# Nanobody contacts with the UPF0235 protein CYG60_20310

The target is the UPF0235 protein CYG60_20310 from Actinomycetota, or possibly one domain of it.

Target sequence: MASAGTEARGFVRPTKDGVLVRLRVSPGAKRTSLKGVYGEEAVKLSVAAPPVDGKANAEVERFLAGLLGLGPSAVSIVHGATSRDKSVLVRGGDPAEILKRLGPLL

Starting nanobody, numbered sequentially along the chain: EVQLVESGGGLVQPGGSLTLSCAASGSVSNILVMAWYRQAPGKKRELVAGISDDLSPFYMDSVKGRFTISRDNAKNSVYLQMNSLRAEDTAVYYCAAFVLRGGVRRYWGQGTLVTVSS

Modelled complex:
């Protein structure tokens, strides 16, 4: 996984289980919103939840599922649960459709 | 690695038309989406329109019905036909390409200035 890193880097990556989206998260904001692309490697996200007891993670999943027009179980954090640098898996996602949905906010 | 070159910007009167062009070169396999963004002075860069490799376009509401995006996959080029131009369309227009190579990376052109003067 890590050994293919340079070509596998980027903010959206297809996998066998769906699409991974890399995030840079800032918890404790007034409202949840996308703030663009951080270093062309992650989608920057301000999160209206404190970084405690999984609250920020739940808000991330809820917000992205809603933005992508998907049910609540379609988006889950799969890496970085305790880090500002997270990866979410979008189950059954397509990279071009995700870019279309996120594009207005990137 | 991927280079984008825009052209077609200029000075135009309100109600006028322009066509922007952008050509991608270098390592140009697997360009999923090509798009146009714009940035007015003092504002953040914002998406205007995009088009996927299956030629499905999408537009922001502010330009729907006035702008048409098209794409030539054989030439790795994207075009923006801008009609019924307004003063608020004045901006530097940037071409972007979203290239899949393991993961998706976004590449930017240098920009082309569109001025709509009243």
């Amino acid at each position: 996984m890590a050994s293919a890193g340079t070509e596998a880097r980027g903010f959206v990556r297809p996998t066998k289980d769906g699409v991974l989206v890399r995030l840079r998260v800032s918890p404790g904001a007034k409202r949840t919103s996308l703030k663009g692309v951080y270093g062309e490697e992650a989608v920057k996200l301000s999160v209206a939840a404190p970084p405690v007891d999984g609250k920020a993670n739940a808000e991330v999943e809820r917000f992205l599922a809603g933005l992508l027009g998907l049910g609540p179980s379609a988006v889950s954090i799969v890496h970085g649960a305790t880090s500002r640098d997270k990866s979410v898996l979008v189950r059954g996602g397509d990279p071009a459709e995700i870019l279309k949905r996120l594009g207005p906010l990137l | 690695e991927v280079q984008l070159v825009e052209s077609g910007g200029g000075l135009v009167q309100p109600g006028g038309s322009l066509t922007l062009s952008c050509a991608a070169s270098g390592s140009v396999s697997n360009i999923l989406v090509m798009a146009w963004y714009r940035q007015a002075p003092g504002k953040k860069r914002e998406l205007v329109a995009g088009i996927s490799d299956d030629l499905s376009p999408f537009y922001m509401d502010s330009v729907k019905g006035r702008f048409t995006i098209s794409r030539d996959n054989a030439k790795n080029s994207v075009y923006l036909q801008m009609n019924s131009l307004r003063a608020e369309d004045t901006a530097v227009y940037y071409c972007a390409a979203f290239v899949l190579r393991g993961g998706v990376r976004r590449y930017w052109g240098q920009g082309t200035l569109v001025t709509v003067s009243s």

Every structure and outcome here comes from computation, and none from measurement.

## CDR1 and CDR3 against the target's helix and strands

Binder Leu32, in CDR1, rests against Pro95 and Leu99 of a target helix. With the starting design as the template, or best design so far, what does Leu32Phe do?

The variant scores far below the template. It cannot be placed reliably on the target, so its contacts are unknown. Both side chains are hydrophobic, which suggests that the ring's size or shape is the difficulty.

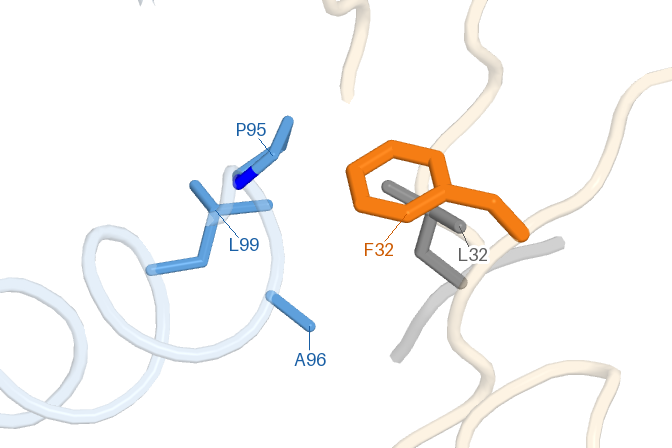
Leu32Phe near target Pro95, Ala96 and Leu99, with the old side chain gray, the new one orange and target residues blue. Only one of the repeated predictions is pictured each time, with dashes for its possible hydrogen bonds; only those that persist from model to model count as bonds in the text.

Binder Gly103, in CDR3, only grazes target Glu7, Arg9, Val12 and Arg13. How does Gly103Lys fare?

This change is computed to be highly unfavorable, and no dependable binding mode emerges. Lysine would bring a long, positive side chain close to two target arginines, so crowding and charge repulsion are both plausible causes.

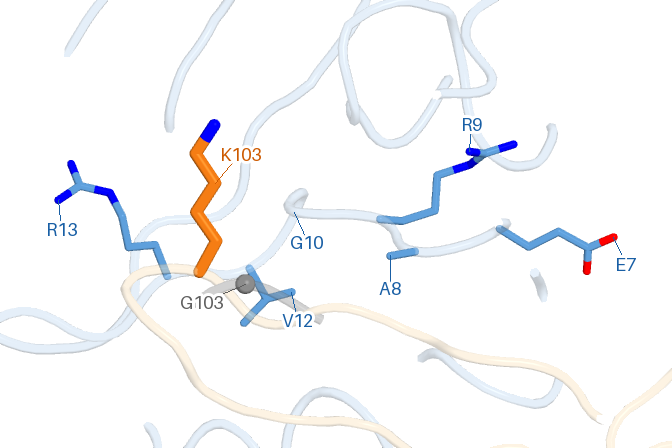
Gly103Lys beside target Glu7, Arg9, Val12 and Arg13.

Binder Val104 makes backbone hydrogen bonds with target Phe11 and Val12 and nestles against Val12 and Leu99, while binder Leu32 covers Pro95 and Leu99. What follows from Leu32Ser + Val104Gly?

The result is expected to be a much weaker binder, and its placement is uncertain. Both changes probably strip hydrophobic cover from target Leu99. Glycine can still make backbone hydrogen bonds, but its flexibility may loosen the pairing.

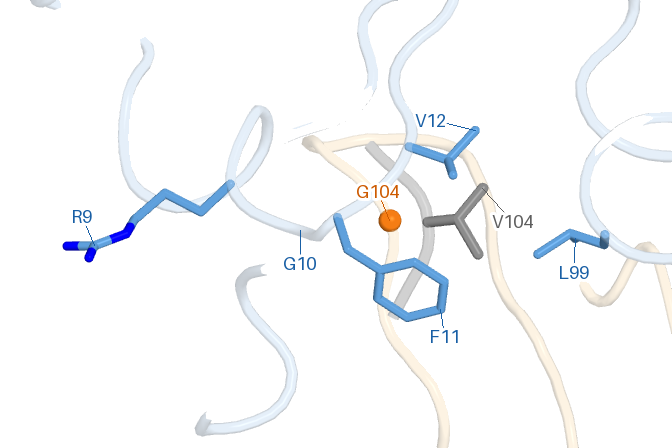
Val104Gly, laid onto the template's pose, near target Phe11, Val12 and Leu99.

Binder Gly102 brushes target Glu7, Arg13 and Pro14, and binder Leu32 meets Pro95 and Leu99. Where does Leu32Val + Gly102Tyr land?

It scores below the template, though by less than the preceding variants. No trustworthy contacts are available. Valine keeps position 32 hydrophobic but has less reach, and tyrosine may restrict the CDR3 loop, so either could account for the loss.

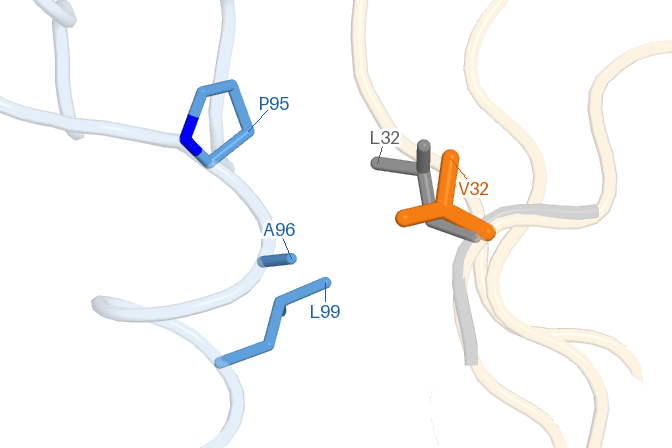
Leu32Val, overlaid on the template's pose, with target Pro95, Ala96 and Leu99.

Binder Phe98 lies against both target Phe11 and Leu99, whereas binder Gly103 makes only glancing contact around Arg9 and Arg13. What is the effect of Phe98Ile + Gly103Arg?

The pair is predicted to be very harmful and leaves the binding mode unresolved. Isoleucine may be too small to span strand and helix as the ring does. Arginine, like lysine before it, would put bulk and positive charge near the target's arginines.

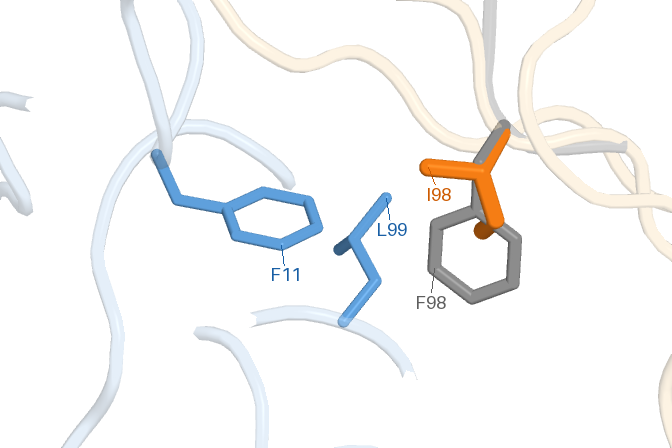
Phe98Ile, laid onto the template's pose, with target Phe11 and Leu99.

Binder Val33 touches target Leu99, and binder Arg106 leans on Val37 while forming a salt bridge with Glu40. How does Val33Tyr + Arg106Phe compare with the template?

It scores far below, with no convincing arrangement of the two proteins. Phenylalanine cannot supply the charge for a salt bridge, and tyrosine may overfill the space beside the helix. This round does not separate the two effects.

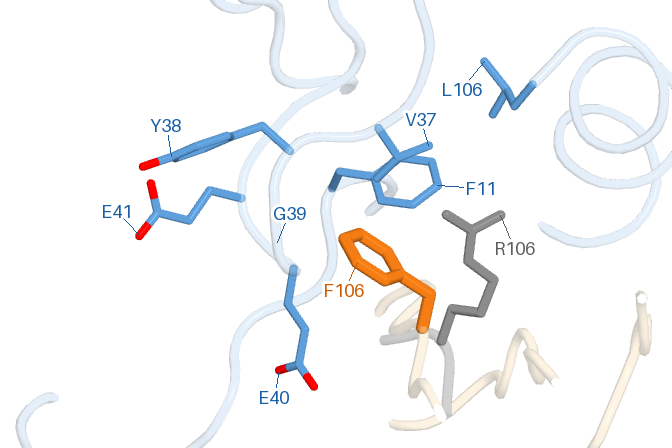
Arg106Phe among target Phe11, Val37, Glu40 and Glu41.

## Around the CDR3 backbone pairing and salt bridge

Binder Leu32 and Val104 share target Leu99, and Val104 also pairs with the backbone of Phe11 and Val12. What does Leu32Ser + Val104Leu bring?

These changes are expected to hurt badly, and the modelled complex is too uncertain to read. Keeping position 104 hydrophobic is not enough in this combination. The polar serine, leucine's different shape, or both may upset the packing around target Leu99.

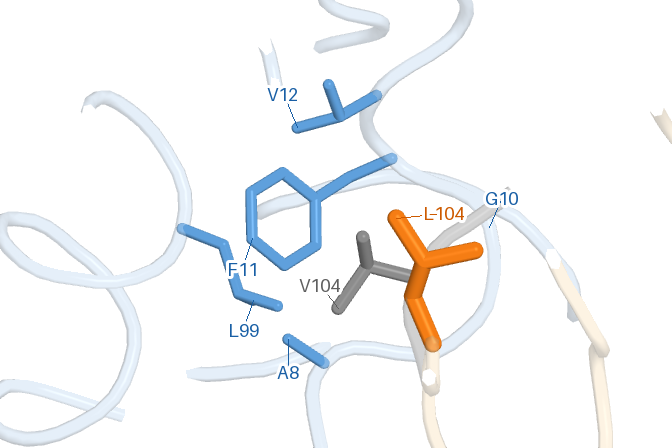
Val104Leu beside target Phe11, Val12 and Leu99.

Binder Leu100 sits against target Pro14, just along the strand from where binder Val104 holds Phe11 and Val12. What happens with Leu100Trp + Val104Ser?

A much weaker binder is expected, and it finds no reliable position on the target. Tryptophan may be too broad for the contact with Pro14, while serine offers little to the nonpolar side chains of target Val12 and Leu99.

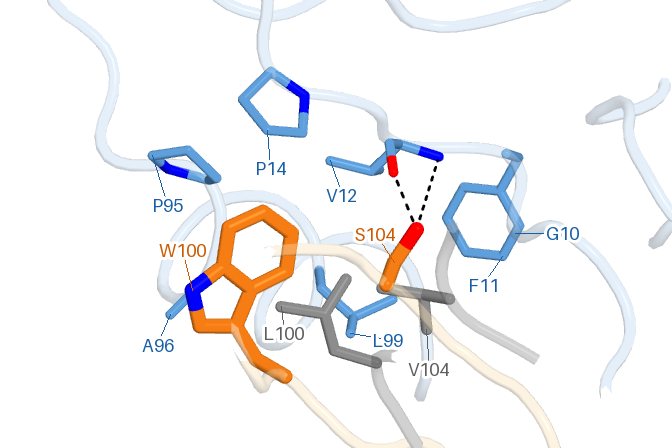
Leu100Trp + Val104Ser with target Phe11, Val12, Pro14 and Leu99.

Binder Gly102 has only faint contact with target Glu7, Arg13 and Pro14, while binder Val104 is tucked against Val12 and Leu99. How does Gly102Ser + Val104His turn out?

The combination is computed to be strongly unfavorable. Its contacts cannot be assigned, but a larger, more polar histidine seems a poor match for that hydrophobic spot. Losing glycine's backbone freedom could also contribute.

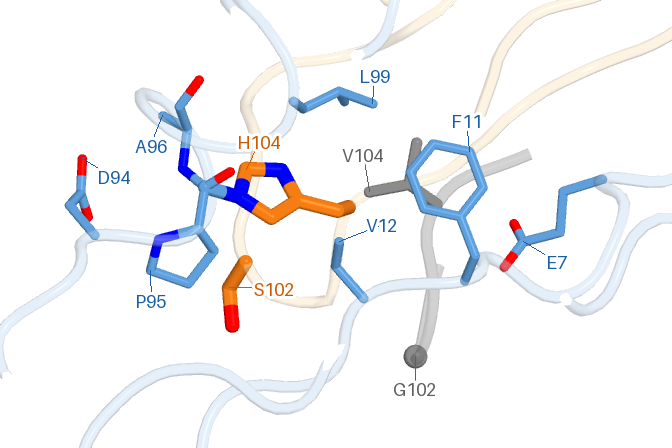
Gly102Ser + Val104His with target residues including Glu7, Phe11, Val12 and Leu99.

Binder Leu32 covers target Pro95 and Leu99, and binder Arg106 reaches Val37 and Glu40. What comes of Leu32Ala + Arg106Leu?

This variant falls far below the template in the predictions and lacks a credible pose. Alanine probably leaves the helix partly uncovered. Leucine might still meet target Val37, but it has no charge to offer Glu40.

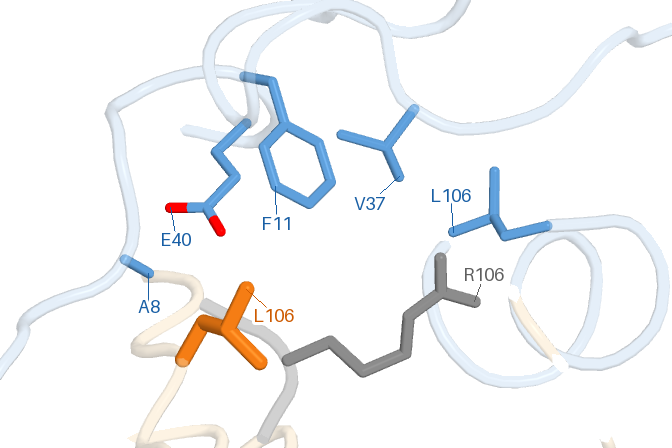
Arg106Leu near target Phe11, Val37 and Glu40.

Binder Val104 pairs with the target strand at Phe11 and Val12 and fits against Val12 and Leu99. What does Val104Ile, which adds a single methylene group, do on its own?

Even this small change is predicted to be very harmful, and the binder can no longer be placed with confidence. Isoleucine shares valine's hydrophobicity, branching and preference for strands, so limited room is the likely explanation. Extra bulk might push the paired backbones apart.

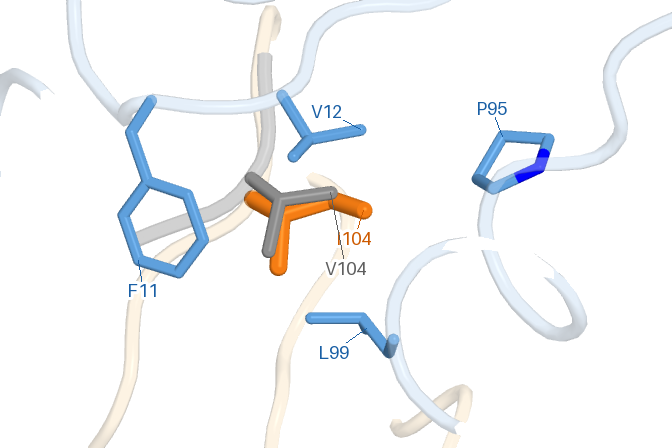
Val104Ile with target Phe11, Val12, Pro95 and Leu99.

Binder Arg106 combines contact with target Val37 and a salt bridge to Glu40. How does Arg106Trp fare alone?

It is expected to hurt greatly, and no settled binding mode is found. Tryptophan offers ample nonpolar surface, but it is neutral and rigid. The position probably depends on arginine's charge, its slender reach, or both.

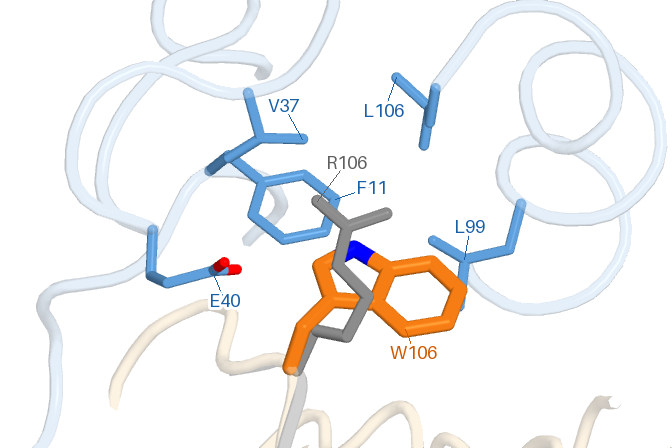
Arg106Trp, overlaid on the template's pose, near target Phe11, Val37 and Glu40.

## CDR2 and CDR1 along the helix

Binder Ser52, in CDR2, has no consistent contact with the target. What does Ser52Thr do?

The variant scores above the starting design and becomes the template. Thr52 rests against target Ala96 and Lys100, and binder Ser56 gains a hydrogen bond to Lys100. Threonine keeps the hydroxyl and adds a methyl group, which plausibly fills a small gap and steadies the lysine beside CDR2.

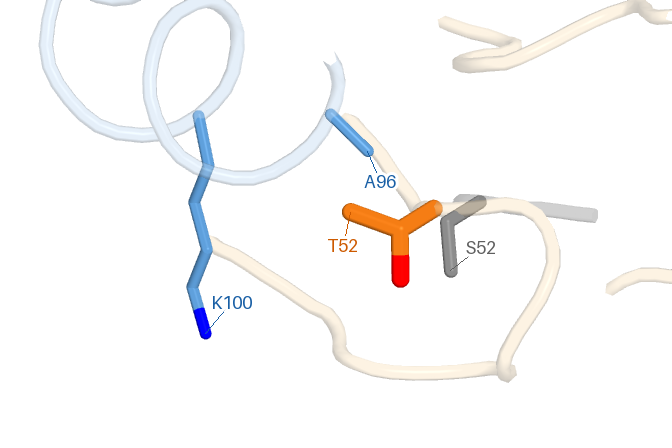
Ser52Thr beside target Ala96 and Lys100.

In the template, now carrying Thr52, binder Leu32 touches target Pro95 and Leu99, and binder Val33 also meets Leu99. What if one shrinks and the other grows, as in Leu32Val + Val33Phe?

The exchange is computed to be very unfavorable, with no interpretable contacts. Neighboring side chains point in different directions, so volume added at one is unlikely to replace volume lost at the other. The ring may also crowd the helix.

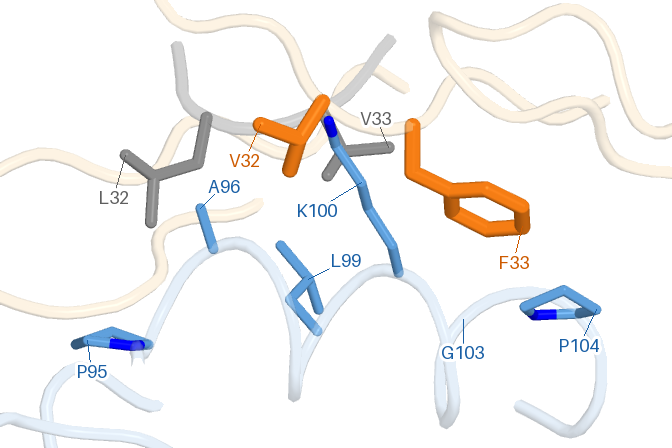
Leu32Val + Val33Phe along target Pro95, Ala96, Leu99 and Lys100.

Binder Thr52 lies against target Ala96 and the positively charged Lys100. How does Thr52Glu compare?

It is expected to be a far weaker binder than the template, and there is no reliable pose to show a salt bridge. Glutamate may be too long for a spot that accepts serine and threonine, and burying its charge could be costly.

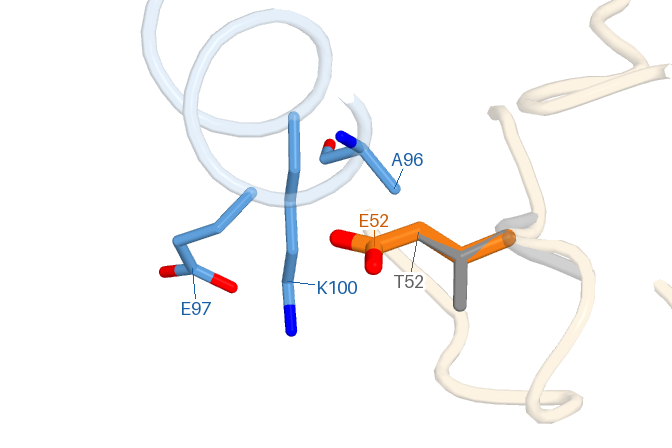
Thr52Glu, laid onto the template's pose, with target Ala96, Glu97 and Lys100.

Binder Leu32 still contacts target Pro95 and Leu99. What does Leu32Ser do without an accompanying change?

On its own it is predicted to be severely harmful, leaving the binder's position in doubt. A short, polar side chain presumably cannot cover this hydrophobic patch. Together with Leu32Phe, the result suggests that the site needs both nonpolar character and roughly leucine's shape.

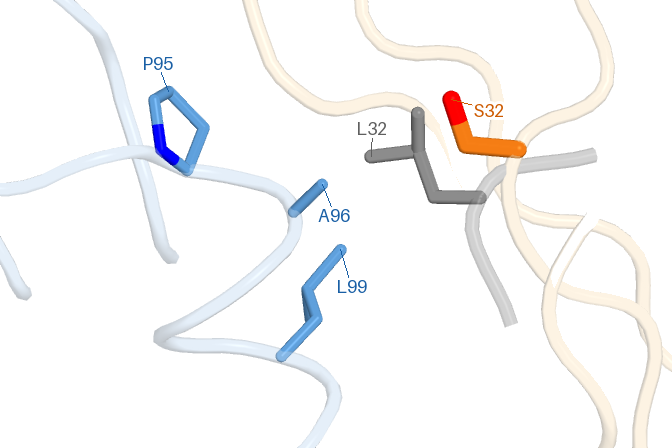
Leu32Ser facing target Pro95, Ala96 and Leu99.

Binder Phe58, in CDR2, lies along target Lys100, and binder Arg106 keeps its salt bridge to Glu40. What results from Phe58Gln + Arg106Val?

The variant scores far below the template and yields no dependable complex. Valine cannot keep the salt bridge, a likely cost shared with the other replacements of Arg106. Glutamine's part cannot be judged from this round.

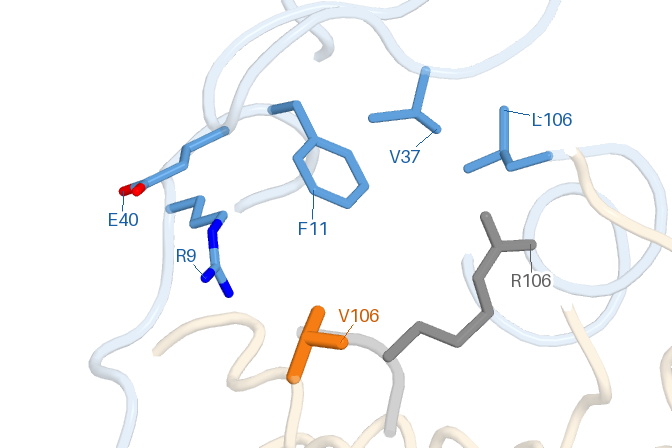
Arg106Val near target Phe11, Val37 and Glu40.

What happens when Phe58Ala alone removes the binder's ring from its contact with target Lys100?

The change is predicted to be harmless, scoring about level with the template, and is not carried forward. The binder shifts so that Ala58 meets target Pro104. Binder Leu32 trades target Pro95 for Ala96, and binder Val33 gains target Gly103 and Pro104. Meanwhile, binder Leu47 loses Pro104, and binder Ser56 loses its hydrogen bond to Lys100. The gains may roughly offset the losses.

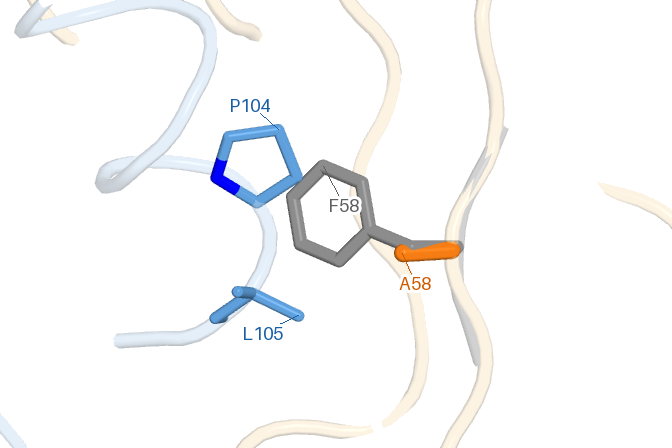
Phe58Ala, with the old binder laid onto the new pose, near target Pro104 and Leu105.

## The edges of CDR2 and CDR3

Binder Asp53 just skims target Ala96. In this template, binder Gly103 makes a backbone hydrogen bond with target Arg9. What does Asp53Ser + Gly103Ala do?

The pair is expected to help, and both changes enter the template. Ser53 has no lasting target contact, while Ala103 settles against target Ala8, Gly10 and Arg13. Binder Arg105 loses a salt bridge to target Glu41. A methyl group may fit where lysine and arginine seem too long or too positive, but removing the aspartate could matter too, so neither change gets sole credit.

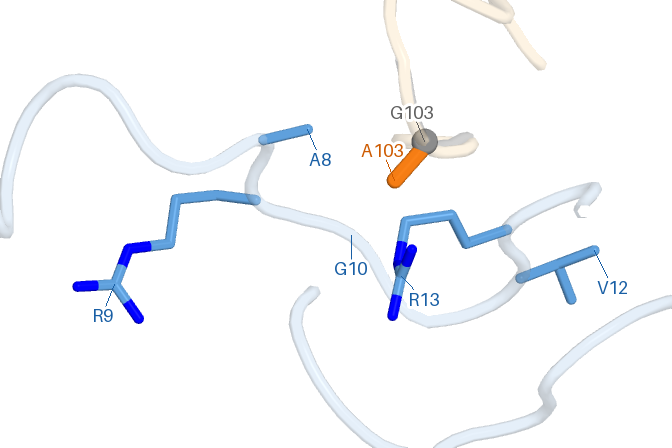
Gly103Ala beside target Ala8, Arg9, Gly10 and Arg13.

## The whole interface

The best design carries Ser52Thr + Asp53Ser + Gly103Ala. It scores far above the start, and its interface is predicted with moderate confidence.

Final sequence: EVQLVESGGGLVQPGGSLTLSCAASGSVSNILVMAWYRQAPGKKRELVAGITSDLSPFYMDSVKGRFTISRDNAKNSVYLQMNSLRAEDTAVYYCAAFVLRGAVRRYWGQGTLVTVSS

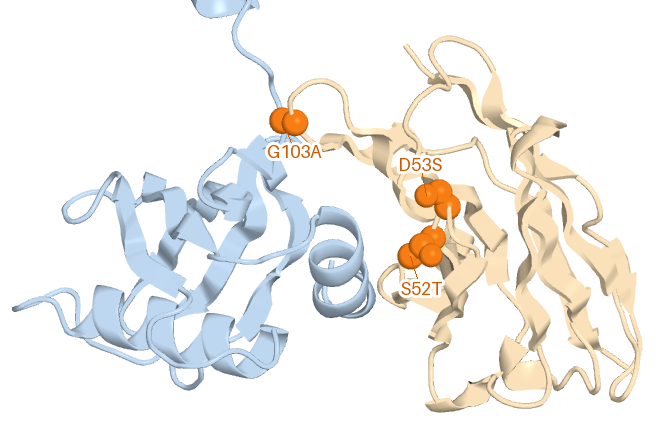
The final complex, with the target pale blue, the binder pale orange and the side chains that differ from the start as orange spheres.

The predictions favor closely fitted hydrophobic side chains around target Leu99, supplied by binder Leu32, Val33, Phe98 and Val104. Single changes support leucine at 32 and valine at 104, where the backbone also pairs with the target strand. Support for Val33, Phe98 and binder Leu100, which covers target Pro14, is less direct because they change only in pairs.

Around this core, the predictions favor arginine at binder position 106, facing target Val37 and Glu40, and a compact threonine at 52, which joins Ser56 at target Lys100. Alanine at binder position 103 is favored together with serine at 53. Position 58 accepts alanine as well as phenylalanine, though with a shifted pose.

The changes they disfavor in the binder are extra bulk in the hydrophobic core, a small polar residue at 32, loss of the arginine at 106, and long, charged side chains at 52 or 103.